Q: The target is a bacterial HTH arsR-type domain-containing protein: MSPRKCVNLESSESTPVPDRSQDDAELARLAWAIAHPARVRILRLLLAQEACVCGDLVSQLDLAQSTVSQHLKILKESGLVVGEIDGVKTCYGVNPAALRRLRVLIAEF
The starting binder is a 124-residue nanobody: DVQLVESGGGLVQAGGSLRLSCAASGFKFVIWAMYWGRQAPGKGREWVSGINAKGTKTAYASSVKGRFTISRDNAKNTLYLQMNNLKPEDTALYYCARGLGSNSLKSLSAMGHWGQGTQVTVSS

Modelled complex:
Amino acid sequence: MSPRKCVNLESSESTPVPDRSQDDAELARLAWAIAHPARVRILRLLLAQEACVCGDLVSQLDLAQSTVSQHLKILKESGLVVGEIDGVKTCYGVNPAALRRLRVLIAEF
Amino acid sequence: DVQLVESGGGLVQAGGSLRLSCAASGFKFVIWAMYWGRQAPGKGREWVSGINAKGTKTAYASSVKGRFTISRDNAKNTLYLQMNNLKPEDTALYYCARGLGSNSLKSLSAMGHWGQGTQVTVSS
């Protein structure tokens, strides 16, 4: 059984950390937005559709309306979900560019 | 307001090609299914093609399948129709349309807001 070997960050054997501060901040914002089971569920519901979902999203989620609205606000602020008023209804869809961006950022680990 | 402006129509010989464009504004293009429809002289409007919001799934009328290709550029808010091997029966006013939030890509009834259209005329 080999002992674990750690890297001394103050030695010449350590690898310098690349400066990725903008990408790291973007990844953190996107990841935080999906860090709740209800928000993952909302994304899956929206992704299952061929277009935006208009009207009663609450009935699909078995959650209180105020709770769904709070989760949708978080998702919209992250850029993962786009909301739009169309007549008397609000329509929601996933922003595919933001979702692709999240995939790319994760894949670079 | 929803605004859809088609371009790229014209006169073309049978067997030729055209690429139609539709510039969209006044709505969040990226979350809506988009469609092409057409209206031949003296006929009703017909559904031609549909594309889902992501751009990953498409549908075509049987009369155009294999010859027409719908696509979208969500960064430019633009819908396209590449039309190849054009026939005189393809002569029509071609319309871009935004969906109504339906999962159907194949139905005239799923097509909500229509543009003004661009004329395509195919000579023999």
How does it sit?

A: Numbering each chain sequentially, the binder's CDR1 lies against target strand residues V82, E84 and C91, and pairs backbones with target C52. CDR2 gathers around target loop residue E50, while CDR3 reaches Q49, E50 and D86. All structures and outcomes here are computed, and none comes from an assay.

Q: What's the binding verdict on the binder swap K54->V?

A: Unfavorable: weaker predicted binding. In CDR2, K54 rests against target L47 and hydrogen-bonds to its backbone. Valine's side chain cannot make that bond, a plausible cause, though the variant has no reliable pose.

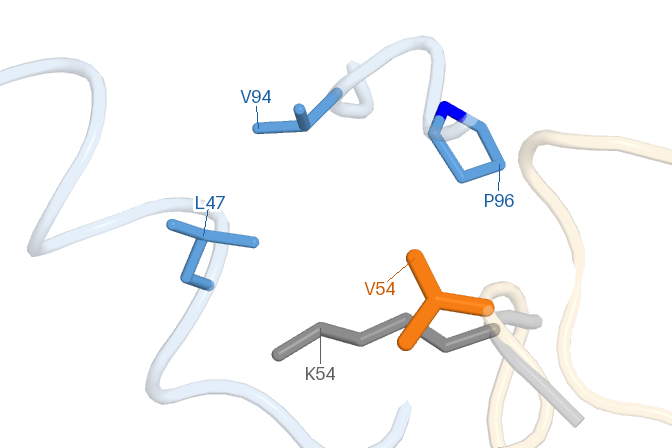
K54->V, with the old side chain gray, the new one orange, and target L47, V94 and P96 blue. Dashes in these pictures mark polar contacts in a single prediction; only those that persist from model to model count as bonds in the text.

Q: Is W32->N an upgrade over the parent sequence, the best design so far?

A: No, it's a large predicted downgrade. This CDR1 tryptophan covers target C52, C54, D86 and C91 and hydrogen-bonds to E84. The variant cannot be placed confidently; asparagine is probably too small to span that patch.

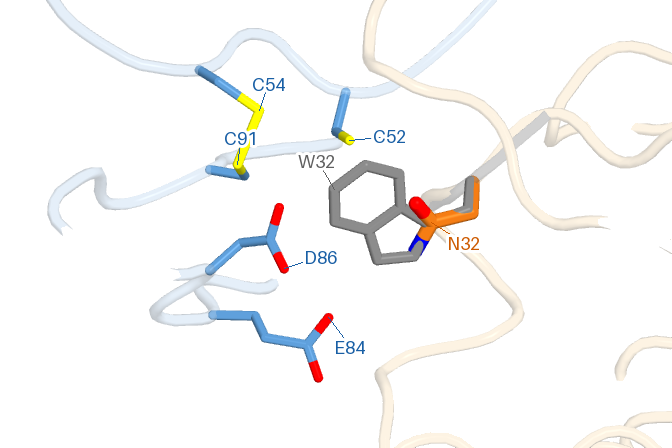
W32->N laid onto the parent's pose, with target C52, C54, E84, D86 and C91.

Q: Does A53->R favor or disfavor binding?

A: It favors predicted binding and joins the parent sequence. Alanine offers only a backbone hydrogen bond to target E50. Arginine keeps it, lies against E50 and A51, and bonds to the backbones of L47 and Q49. That seems to outweigh binder I31 losing touch with target V82.

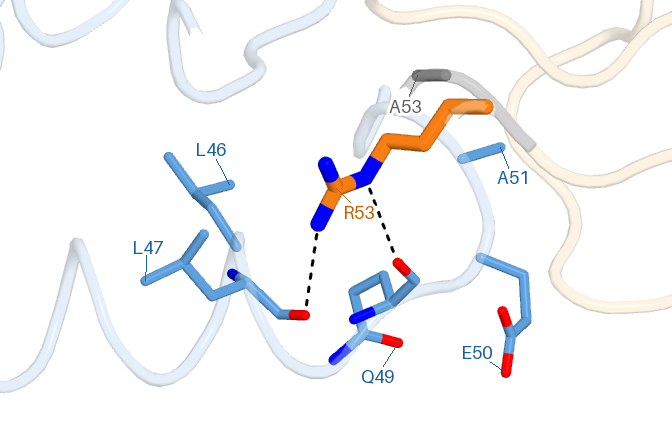
A53->R with target L47, Q49, E50 and A51.

Q: Is the N52->H variant worth pursuing?

A: No, it's predicted to bind far worse. N52 in CDR2 nestles against target E50 and hydrogen-bonds to it. The bulkier ring may not fit there, but no dependable pose confirms that.

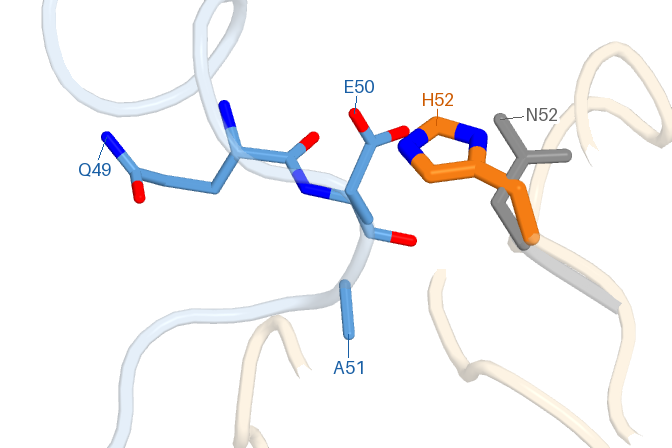
N52->H laid onto the parent's pose, with target Q49, E50 and A51.

Q: Does N103->L improve binding, or is it a liability?

A: It's a predicted liability. N103 in CDR3 hydrogen-bonds to target Q49 and the E50 backbone. Leucine still touches both residues but makes neither bond, suggesting this loop needs a polar partner.

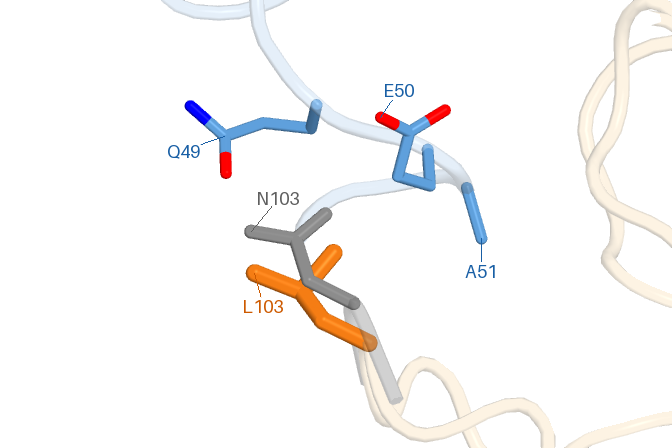
N103->L with target Q49, E50 and A51.

Q: What would you anticipate from R53->K?

A: A steep decline in predicted binding, with no trustworthy pose. Lysine keeps the charge, so charge alone seems insufficient. Its single amine may not bridge the target's L47 and Q49 backbones as arginine's forked tip does.

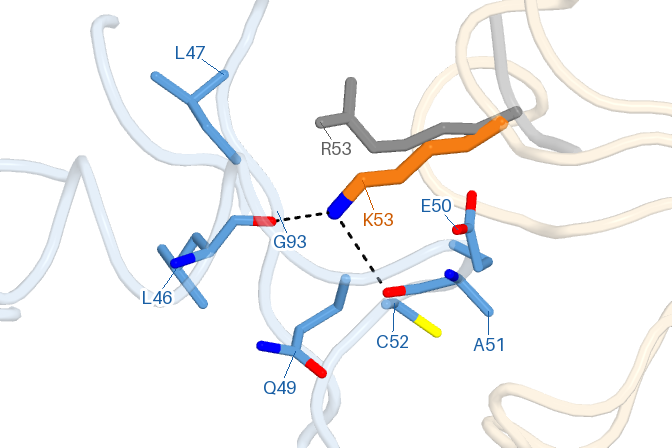
R53->K with target L47, Q49, E50 and A51.

Q: What's the verdict on R53->H?

A: Unfavorable: weaker modelled binding. Histidine stays against target E50 and A51 and bonds to the E50 backbone, but loses the L47 and Q49 bonds, probably for lack of reach. Binder I31 regains target V82, while binder N103 loses its packing against E50.

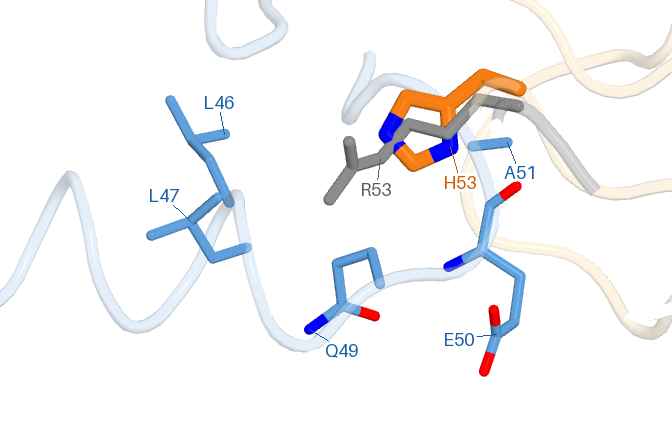
R53->H with target L47, Q49, E50 and A51.

Q: Is I31->F an upgrade over the parent sequence?

A: No, it's a major computed downgrade. I31 in CDR1 pairs backbones with target C52 and tucks against C52 and G93. A phenyl ring might crowd that close pairing, although the variant's placement is uncertain.

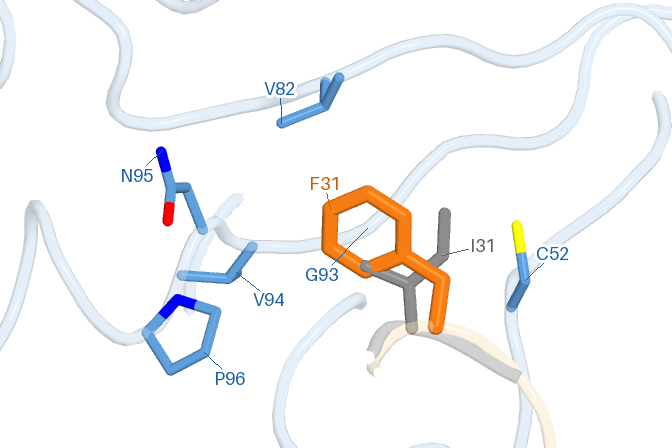
I31->F with target C52, V82, G93 and P96.

Q: Does the next step, F27->L, favor or disfavor binding?

A: It disfavors predicted binding. Either residue at this CDR1 position only grazes target E84, and binder W32 even gains contact with E84. The contacts don't explain the loss.

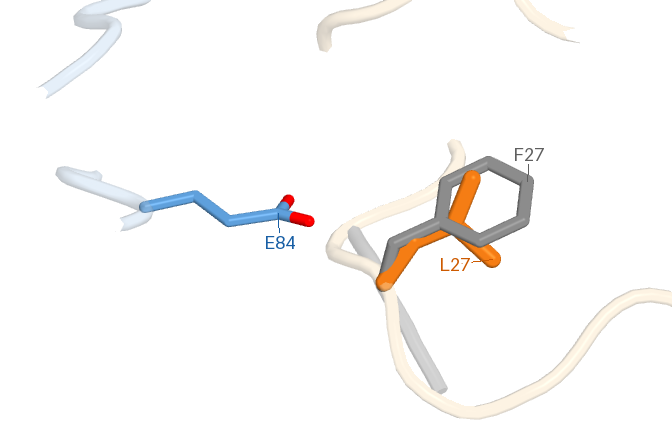
F27->L with target E84.

Q: Is K28->R worth pursuing?

A: No, it's expected to bind much worse. K28 in CDR1 lies along target V82 and E84, its backbone hydrogen-bonding to E84. Arginine preserves the charge but yields no convincing pose; its broader tip may fit this strand poorly.

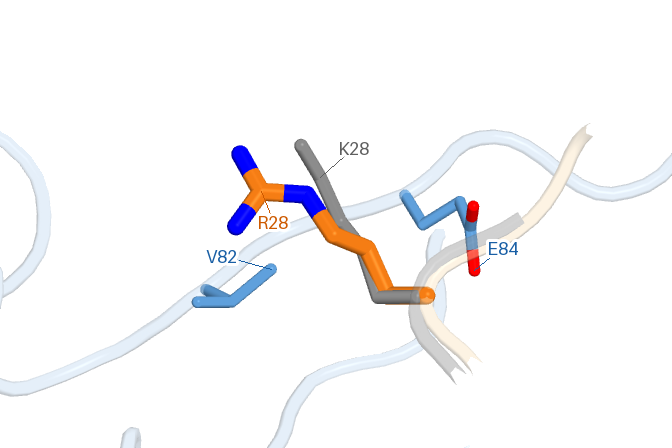
K28->R with target V82 and E84.

Q: Does S102->R improve binding, or is it a liability?

A: It's a serious predicted liability. S102 in CDR3 merely brushes target A51, so lost contacts explain little. Arginine may be too bulky for the loop, but there is no firm pose to judge from.

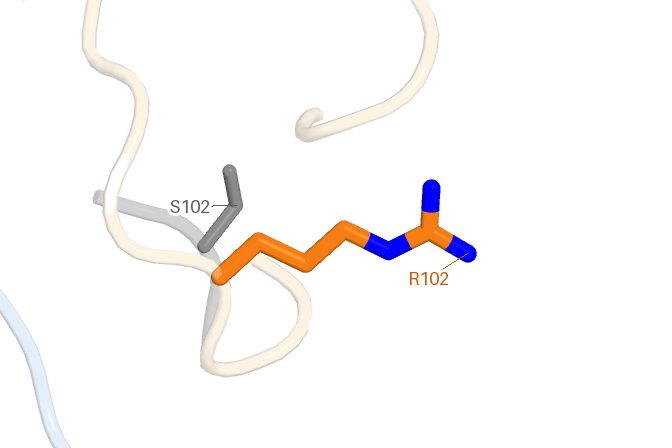
S102->R, with no target residue close enough to draw.

Q: What outcome would you anticipate for L100->K?

A: A predicted improvement, so the parent sequence now carries R53 and K100. In CDR3, leucine skims target C54 and K89, and lysine skims only C54. Binder I31 regains its contact with target V82, so the benefit may be indirect.

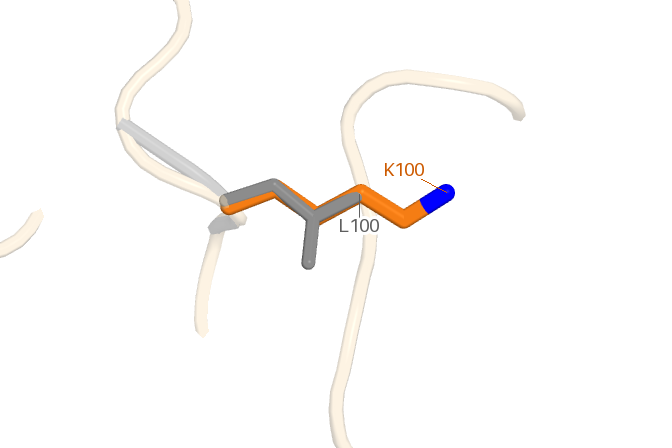
L100->K, with no target residue near enough to show.

Q: What's the binding verdict on K28->T?

A: Favorable: stronger predicted binding, and the swap is kept. Threonine retains the target V82 contact and the backbone bond to E84, and trades packing against E84 for another hydrogen bond to it. A short hydroxyl-bearing side chain seems to suit this strand better than a long positive one.

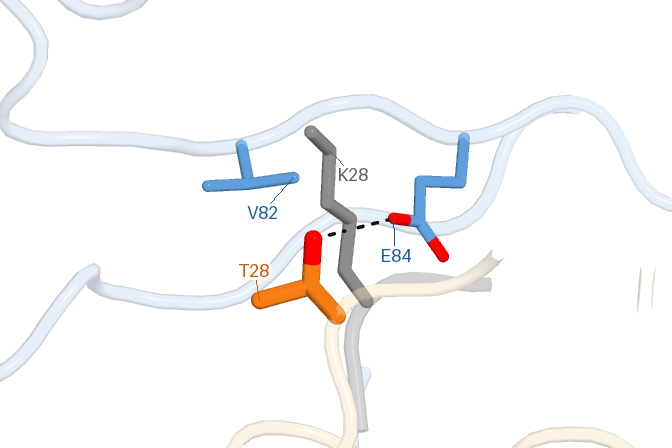
K28->T with target V82 and E84.

Q: Is R53->A an upgrade over this parent sequence?

A: No, it's a sideways move in the predictions, so R53 stays. Alanine keeps only the backbone bond to target E50. Arginine's earlier advantage is absent now that T28 and K100 are present, which suggests its value depends on context. The contacts don't show why.

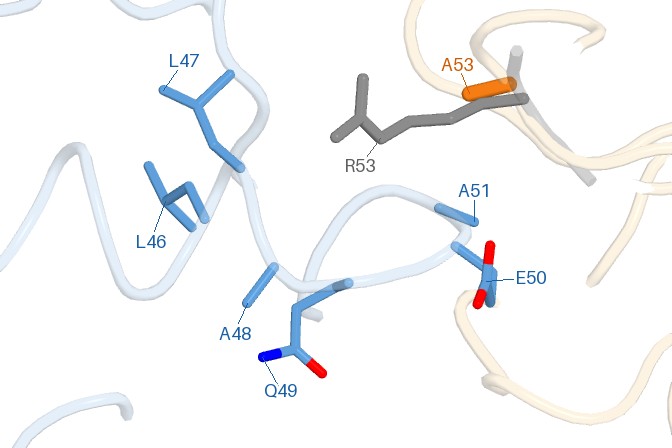
R53->A with target L47, Q49, E50 and A51.

Q: Does K100->V favor or disfavor binding?

A: Neither, as modelled, and K100 stays. Lysine here lightly touches target C54 and D86, valine only C54. Since neutral valine does as well, the earlier gain over leucine probably isn't due to charge.

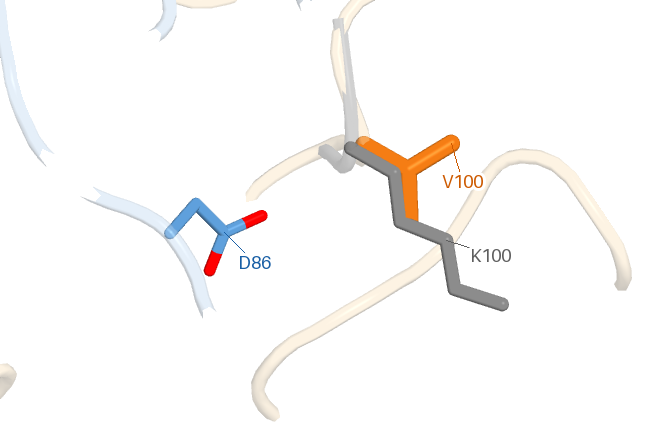
K100->V with target D86.

Q: Is R53->I worth pursuing?

A: No, its predicted binding is far worse. Isoleucine keeps the backbone bond to target E50 and rests against E50 and A51, while binder A33 and N103 gain packing against target A51 and Q49, respectively. The L47 and Q49 backbone bonds go, but alanine lacks those without penalty. Branched bulk may be awkward here, though the contacts don't establish that.

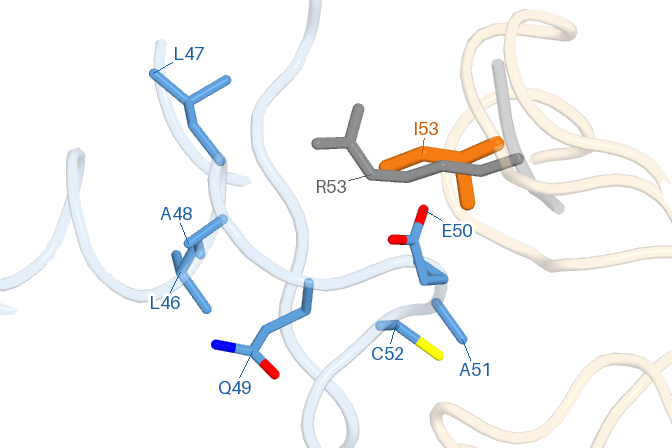
R53->I with target L47, Q49, E50 and A51.

Q: Does K106->S improve binding, or is it a liability?

A: It improves predicted binding and enters the parent sequence. Neither residue at this CDR3 position makes lasting contact with the target, so the interface offers no explanation for this step.

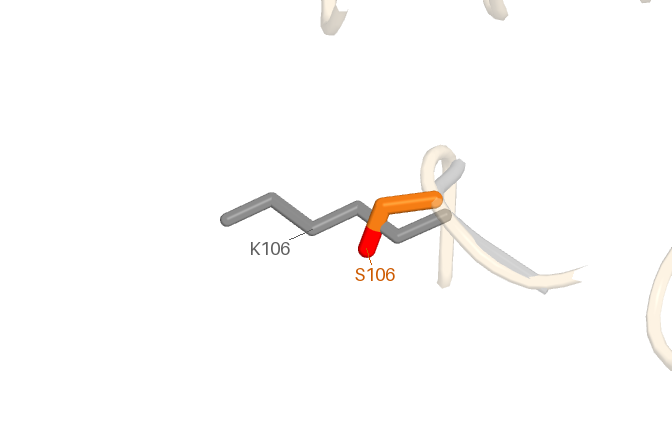
K106->S, with no target residue close enough to draw.

Q: Which design comes out best overall?

A: The one with K28->T + A53->R + L100->K + K106->S: DVQLVESGGGLVQAGGSLRLSCAASGFTFVIWAMYWGRQAPGKGREWVSGINRKGTKTAYASSVKGRFTISRDNAKNTLYLQMNNLKPEDTALYYCARGKGSNSLSSLSAMGHWGQGTQVTVSS
It is predicted to bind far better than the start, with a confidently modelled interface.

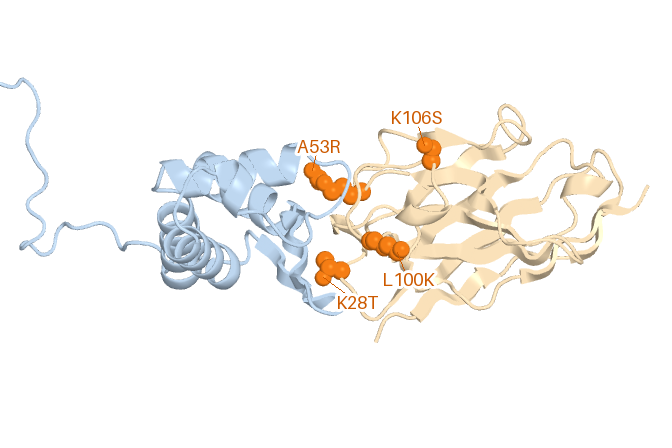
The final complex, target pale blue and binder pale orange, with the side chains changed from the start as orange spheres.

Q: What does this target want from a binder?

A: Along the target's strands, the predictions favor a closely fitted CDR1: a small hydrogen-bonding T28 beside target E84, aliphatic I31 paired with target C52, and a broad aromatic W32. Binder V30 against target P96 and binder R98's salt bridge to target D86 persist, though neither is varied.

Around the target's E50 loop, they favor hydrogen-bonding side chains, namely binder N52 and N103, with lysine retained at 54. Binder K57, also unvaried, adds a salt bridge to E50. Position 53 does best with arginine or, in the later background, alanine. At the margins, the predictions prefer phenylalanine at 27, lysine or valine at 100, and serine at 106.

They disfavor extra bulk at 31, 52 and 102, a small residue at 32, hydrophobic replacements at 54 and 103, and lysine, histidine or isoleucine at 53. Even exchanging lysine and arginine sharply weakens predicted binding at both 28 and 53, so keeping the charge is no guarantee of keeping the fit.